User: How can a nanobody cover a patch of greasy helix side chains while also satisfying the strand and the polar, charged loop beside it? The target is a winged helix-turn-helix domain-containing protein from Dysosmobacter.

Target: GMTHEVSCNGRKVSLTRLEFDLLLMLASHEGQIFSKEELFRAVWGQNCDDTLKVVANTVSNLRKKLTDCGSFIRTTHGGYTFRGKKENDPE

Starting nanobody: QVQLVESGGGLVQAGGSLRLSCAASGITSRLSIMAWYRQDPGKQRALVARIFSGGIIYYDDSVKGRFTISRDNAKNTVHLQMNSLKPEDTAVYYCNARDGPTMDDYWGQGTQVTVSS

Structure prediction before any mutation:
Amino acid sequence: GMTHEVSCNGRKVSLTRLEFDLLLMLASHEGQIFSKEELFRAVWGQNCDDTLKVVANTVSNLRKKLTDCGSFIRTTHGGYTFRGKKENDPE
Amino acid sequence: QVQLVESGGGLVQAGGSLRLSCAASGITSRLSIMAWYRQDPGKQRALVARIFSGGIIYYDDSVKGRFTISRDNAKNTVHLQMNSLKPEDTAVYYCNARDGPTMDDYWGQGTQVTVSS
Repeated sequence: GMTHEVSCNGRKVSLTRLEFDLLLMLASHEGQIFSKEELFRAVWGQNCDDTLKVVANTVSNLRKKLTDCGSFIRTTHGGYTFRGKKENDPE
Repeated sequence: QVQLVESGGGLVQAGGSLRLSCAASGITSRLSIMAWYRQDPGKQRALVARIFSGGIIYYDDSVKGRFTISRDNAKNTVHLQMNSLKPEDTAVYYCNARDGPTMDDYWGQGTQVTVSS
């Protein structure tokens, strides 16, 4: 569809197109670590020099909007990844 | 090997309900996404509802408020509760899953839903 609405624990969350595309990229490849440069190319489709700040800002805004589900987006040494379980939950 | 098996399709009168189920077997890792798609004759499959690992949910606008997707991670099962069905909901419905670690996509064989006026 054309809407960018998702639900987290029953709460509806409206995302921008970029936030939604970022979420989809990360969650579709759960466990894969994406650098800021990789995410910029995949989601924005532009060169990297201005992008590191915009990627981090978009991740921050996405986390805030998702509230509890924002914890699924993880910052790692090499970039960002998605894990749909809380850190201490069993596999 | 991975298999997705759909069930719960059938014929129902407009205004009625159906519950679709899909069980995944042969998976050794956690599924990152489970989803339901539909296919109309001569068209490509279209997303109906998607549930991410952890429970984030997306619905196509045409089904919001009428359909509910849910998953049971322990059983690797996804469900689609279809309420207030309309003749326009008639289609073949497919279960889809993505294995996060391997990034493999899997599809079921599909189940027919027919809504009569």

Advisor: The starting binder lays CDR2 across the hydrophobic patch and against the strand, while CDR1 and CDR3 approach the loop. All structures and outcomes here are computed, not measured, and may be mistaken. Numbering is sequential along each chain, rather than by an antibody scheme.

User: What does changing the binder's glycine 100 to valine do?

Advisor: Gly100, in CDR3, only grazes target His29 and Glu30. The substitution is predicted to be severely damaging, leaving no reliable pose. With its present neighbours, the loop may not accommodate a branched side chain.

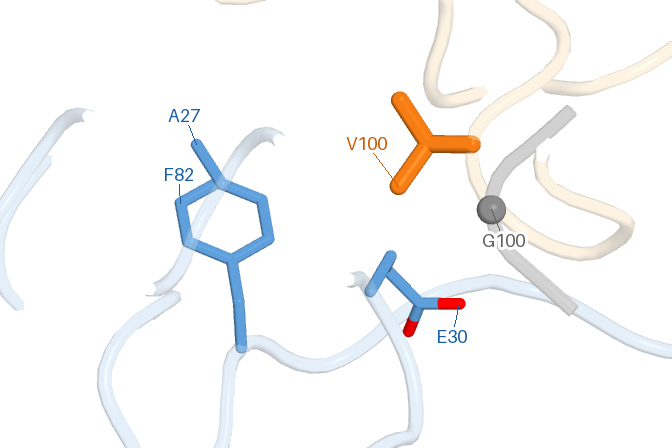
Glycine 100 to valine near target Ala27, Glu30 and Phe82, with the old residue gray, the new one orange and the target blue. Each close-up shows one of several predicted models, with close polar atoms joined by dashes; the text counts only contacts that most of the models share.

User: And glycine 55 to asparagine with isoleucine 56 to histidine?

Advisor: In CDR2, Gly55 brushes target Ser7, while Ile56 nestles among Val6, Leu23, Leu66, Cys69, Phe72 and Phe82. The modelled interface deteriorates sharply, and no dependable pose emerges. Polar histidine probably suits that greasy pocket poorly, though the asparagine may contribute.

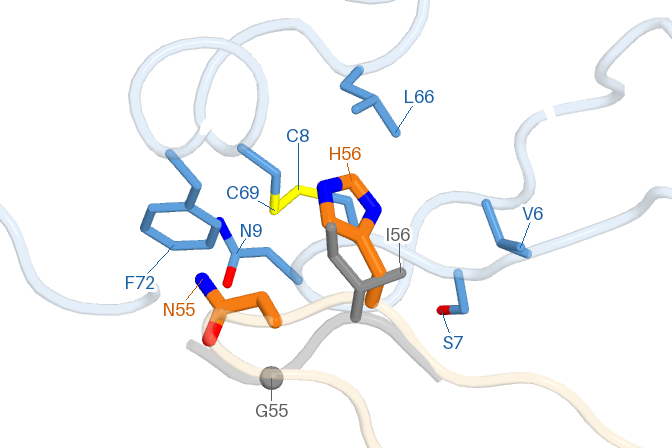
Glycine 55 to asparagine and isoleucine 56 to histidine, overlaid on the earlier pose near target Val6, Ser7 and Phe72.

User: What about arginine 30 to serine, isoleucine 33 to valine and methionine 103 to leucine?

Advisor: In CDR1, Arg30 lies near the target's like-charged Lys85 and Ile33 rests on Ser28; Met103 in CDR3 meets target His29. This design is predicted to be highly damaging. Its placement is uncertain, so contacts cannot identify the cause.

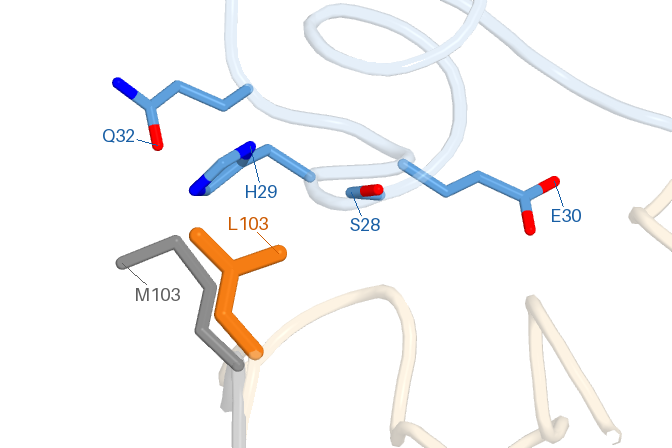
Methionine 103 to leucine, overlaid on the earlier pose near target His29 and Gln32.

User: Serine 53 to asparagine with arginine 98 to serine?

Advisor: Ser53 in CDR2 hydrogen-bonds to target Glu30, and Arg98 in CDR3 leans on target Ser28. The modelled interface deteriorates, with no settled pose. Disturbing either contact could be responsible.

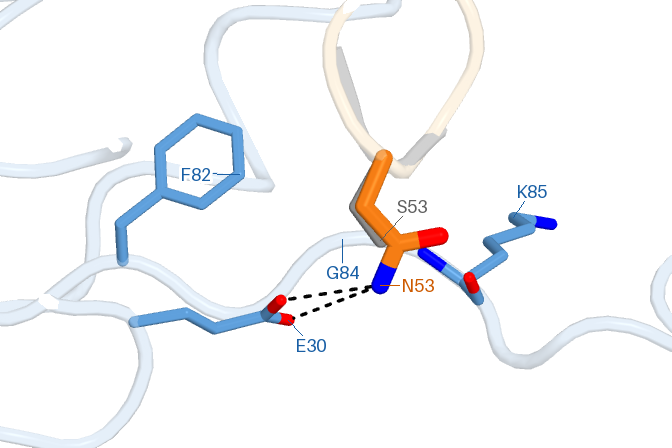
Serine 53 to asparagine near target Glu30 and Phe82.

User: Suppose serine 53 to asparagine comes with proline 101 to arginine?

Advisor: Pro101 in CDR3 skims target Glu30, the partner of Ser53. The pair is predicted to be damaging, again without a reliable pose. The recurring asparagine is suspect, but neither design isolates it.

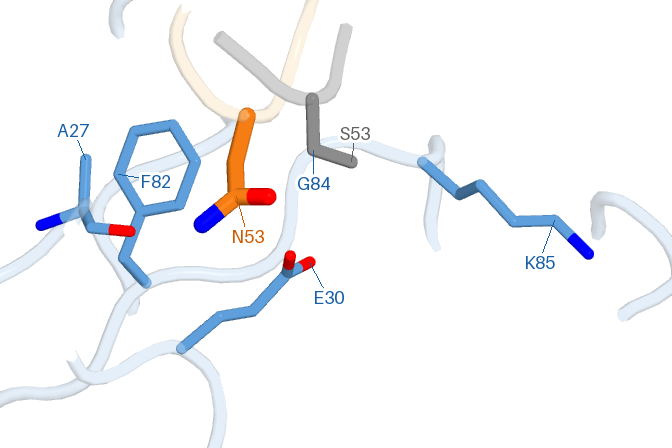
Serine 53 to asparagine, overlaid on the earlier pose near target Ala27 and Glu30.

User: How about phenylalanine 52 to methionine?

Advisor: Phe52 in CDR2 lies against target Leu24 and Ala27. The modelled interface improves, making this the current lead. Met52 keeps Ala27 and trades Leu24 for Leu23, perhaps because a flexible chain follows the helix surface better than a rigid ring.

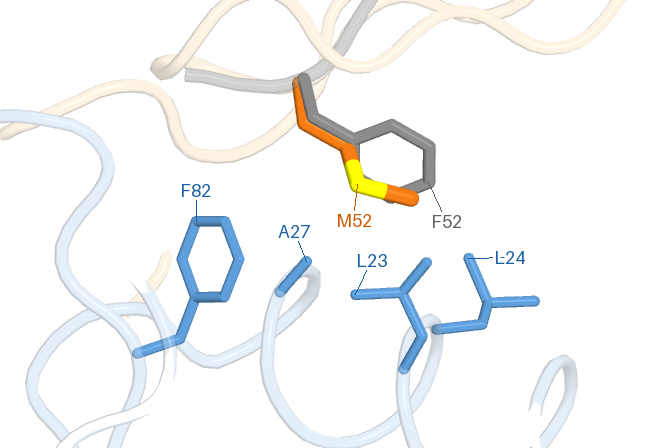
Phenylalanine 52 to methionine near target Leu23, Leu24 and Ala27.

User: On that lead, what about arginine 30 to glycine, isoleucine 33 to valine and methionine 103 to leucine?

Advisor: Arg30 grazes target Glu30 and Lys85, Ile33 covers Ala27 and Ser28, and Met103 touches His29. The combination is predicted to be severely damaging. No convincing pose remains; reduced packing or a looser CDR1 might explain it.

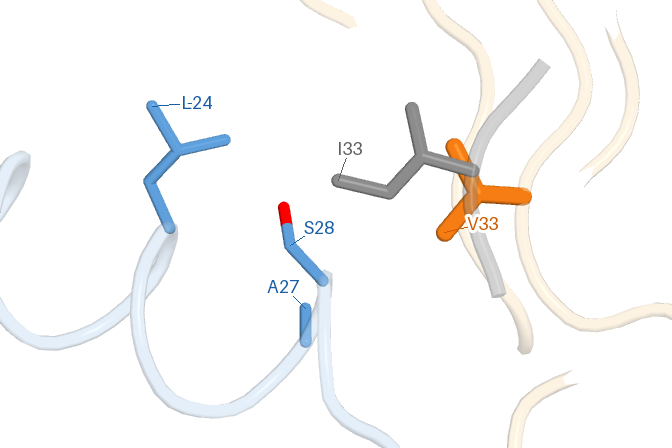
Isoleucine 33 to valine near target Ala27 and Ser28.

User: Serine 53 to glycine with glycine 100 to leucine?

Advisor: Ser53 hydrogen-bonds to target Glu30, while Gly100 skirts Ser28, His29 and Glu30. The modelled interface deteriorates greatly, leaving the binder without a clear position. The missing hydroxyl and the added bulk are both plausible causes.

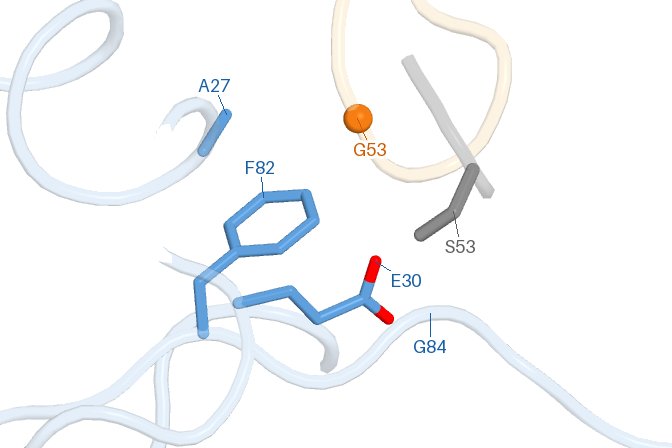
Serine 53 to glycine near target Glu30 and Phe82.

User: What follows from serine 32 to lysine and tyrosine 58 to isoleucine?

Advisor: Ser32 in CDR1 hydrogen-bonds to the backbone of target Ser28, and Tyr58 in CDR2 covers target Val6 and Phe20. Together the substitutions are predicted to be very damaging, with no trustworthy pose. Lysine may crowd the helix end, or isoleucine may cover less than the ring.

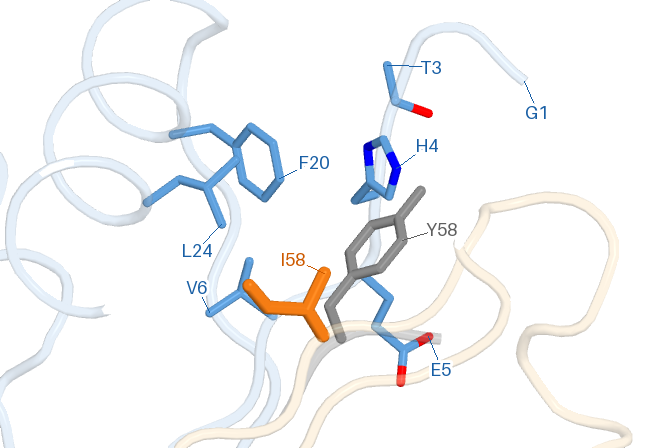
Tyrosine 58 to isoleucine near target Val6 and Phe20.

User: And isoleucine 33 to valine with isoleucine 57 to leucine?

Advisor: Ile33 contacts target Ala27 and Ser28, while Ile57 in CDR2 pairs backbone to backbone with target Ser7. The modelled interface deteriorates. Leu57 keeps that hydrogen bond, but the shorter Val33 loses Ala27, which may account for some of the cost.

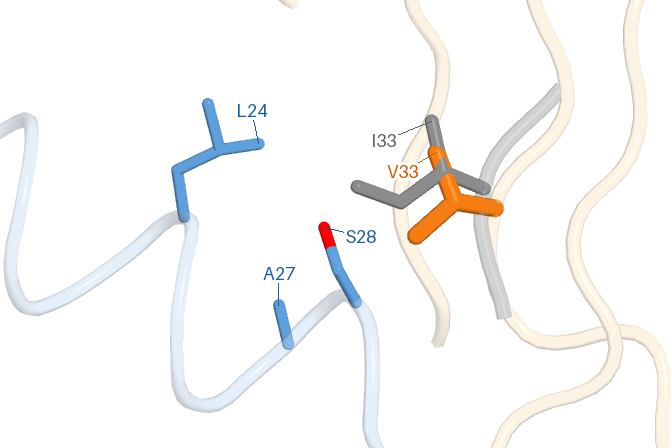
Isoleucine 33 to valine beside target Leu24, Ala27 and Ser28.

User: Arginine 50 to phenylalanine with aspartate 104 to alanine?

Advisor: Arg50 in CDR2 rests on target Leu24; Asp104 in CDR3 has no lasting target contact. The pair is predicted to be advantageous and joins Met52 in the current lead. Phe50 reaches both Phe20 and Leu24, plausibly matching this nonpolar surface better than a charged group. Ala104 still makes no steady contact but could help indirectly.

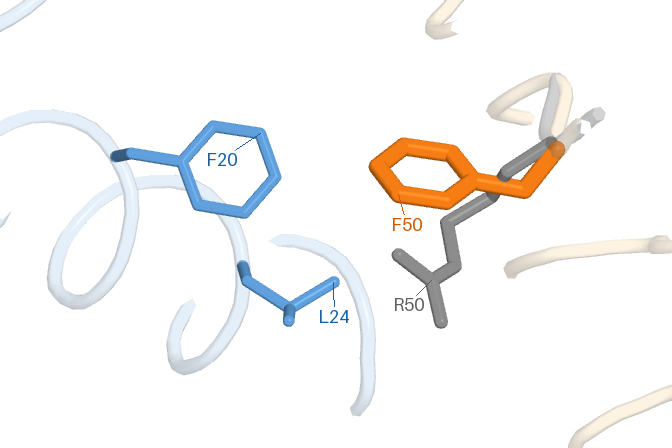
Arginine 50 to phenylalanine near target Phe20 and Leu24.

User: What about serine 32 to glycine, arginine 98 to tyrosine and methionine 103 to leucine?

Advisor: Ser32 and Arg98 both touch and hydrogen-bond to target Ser28, and Met103 meets His29. The modelled interface deteriorates. Gly32 only brushes target Glu30, and neither Tyr98 nor Leu103 holds a contact, so the old interactions apparently go unreplaced.

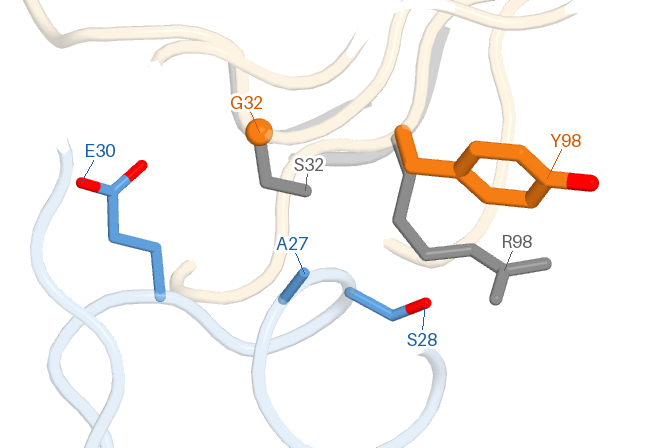
Serine 32 to glycine and arginine 98 to tyrosine near target Ser28 and Glu30.

User: And serine 32 to glycine, arginine 98 to tyrosine and glycine 100 to valine?

Advisor: Ser32 and Arg98 again start on target Ser28, with Gly100 grazing Ser28, His29 and Glu30. The modelled interface improves greatly, and this becomes the current lead. Tyr98 spreads over those same residues and hydrogen-bonds to the Glu30 backbone. Val100 presses against Glu30 and Gly32 brushes it, while Ile33 loses Ala27 and Ser28, and Met103 leaves His29.

Valine alone is damaging in the starting design, and tyrosine finds no hold alongside Gly100 and Leu103. These residues therefore seem to depend on one another, and none earns sole credit.

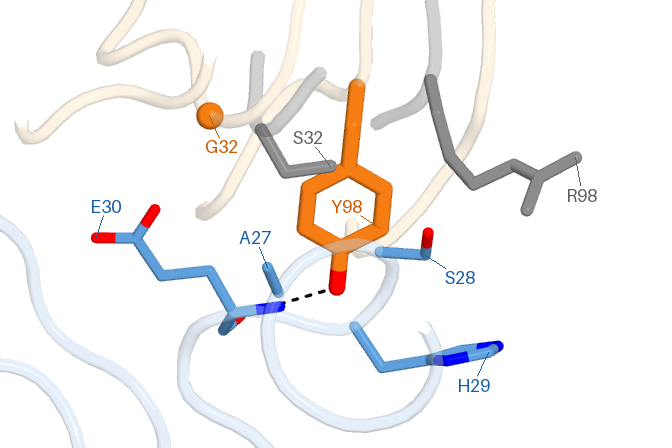
Serine 32 to glycine and arginine 98 to tyrosine beside target Ser28, His29 and Glu30.

User: What does tyrosine 98 to histidine do?

Advisor: Tyr98 spans target Ser28 through Glu30. Replacing it is predicted to be strongly damaging. His98 touches only Ser28, bonding to its backbone, so the smaller ring probably cannot reach across the loop.

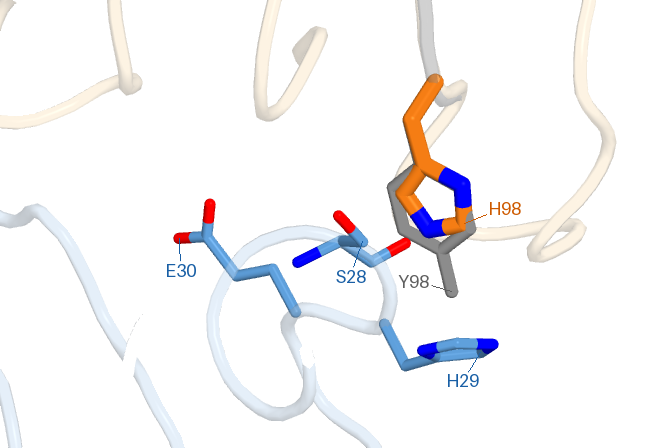
Tyrosine 98 to histidine near target Ser28, His29 and Glu30.

User: Glycine 54 to lysine?

Advisor: Gly54 in CDR2 lightly contacts target Phe72 and Gly84. The modelled interface deteriorates markedly. Yet Lys54 lies against Phe72, binder Ile33 regains Ser28, and binder Arg30 leaves the like-charged target Arg83. These contacts do not explain the result; the turn may need glycine's backbone freedom.

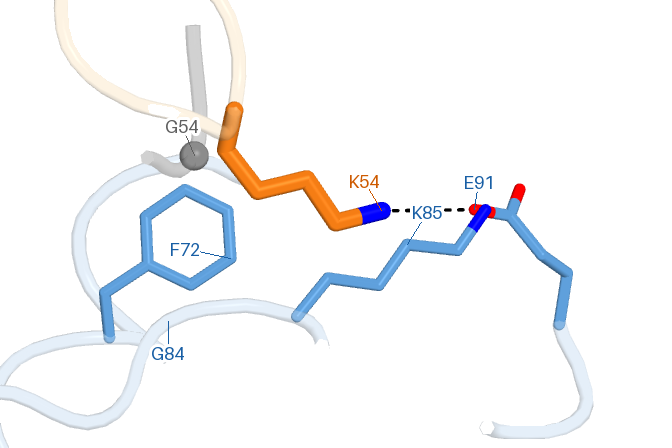
Glycine 54 to lysine near target Phe72, Gly84 and Lys85.

User: How about serine 53 to aspartate, tyrosine 98 to histidine and valine 100 to proline?

Advisor: All three existing residues engage target Glu30. The design is predicted to be severely damaging. Asp53 puts negative charge against that glutamate, His98 retreats to Ser28, and Pro100 hardly reaches Glu30. Binder Arg30 loses its salt bridge to Glu30, although Ile33 regains Ala27 and Ser28. Repulsion probably contributes, but histidine is already costly alone.

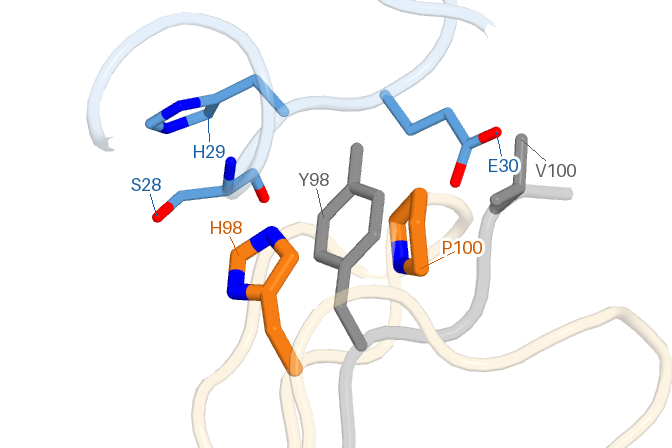
Tyrosine 98 to histidine and valine 100 to proline near target Ser28, His29 and Glu30.

User: Which design is best overall, and what does this target want?

Advisor: The best carries Gly32, Phe50, Met52, Tyr98, Val100 and Ala104. Its modelled interface improves greatly on the start and is confidently placed.

Final nanobody: QVQLVESGGGLVQAGGSLRLSCAASGITSRLGIMAWYRQDPGKQRALVAFIMSGGIIYYDDSVKGRFTISRDNAKNTVHLQMNSLKPEDTAVYYCNAYDVPTMADYWGQGTQVTVSS

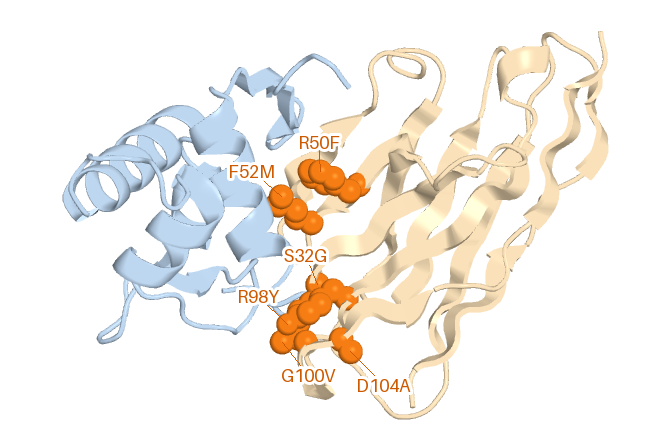
The final complex, with the target pale blue, the binder pale orange and side chains that differ from the start as orange spheres.

The predictions favor a hydrophobic CDR2: Ile56 in the pocket around target Leu23 and Phe72, flexible Met52 against Ala27, and aromatic Phe50 and Tyr58 on Phe20. Polar contacts border it, with the binder's Ile57 backbone bonded to target Ser7 and framework Lys64 paired with target Glu5.

Around target Glu30, they favor a small hydrogen-bond donor at binder position 53, positive charge at 30, and a long aromatic donor, Tyr98, accompanied by Gly32 and Val100. Single substitutions support Met52, Gly54 and Tyr98 most directly; the other preferences rest on contacts or combined changes.

They disfavor lysine at 54 and histidine at 98 and, less certainly, a polar residue at 56, an acid at 53 or leucine at 103. Bulk at 100 looks useful only with suitable neighbours.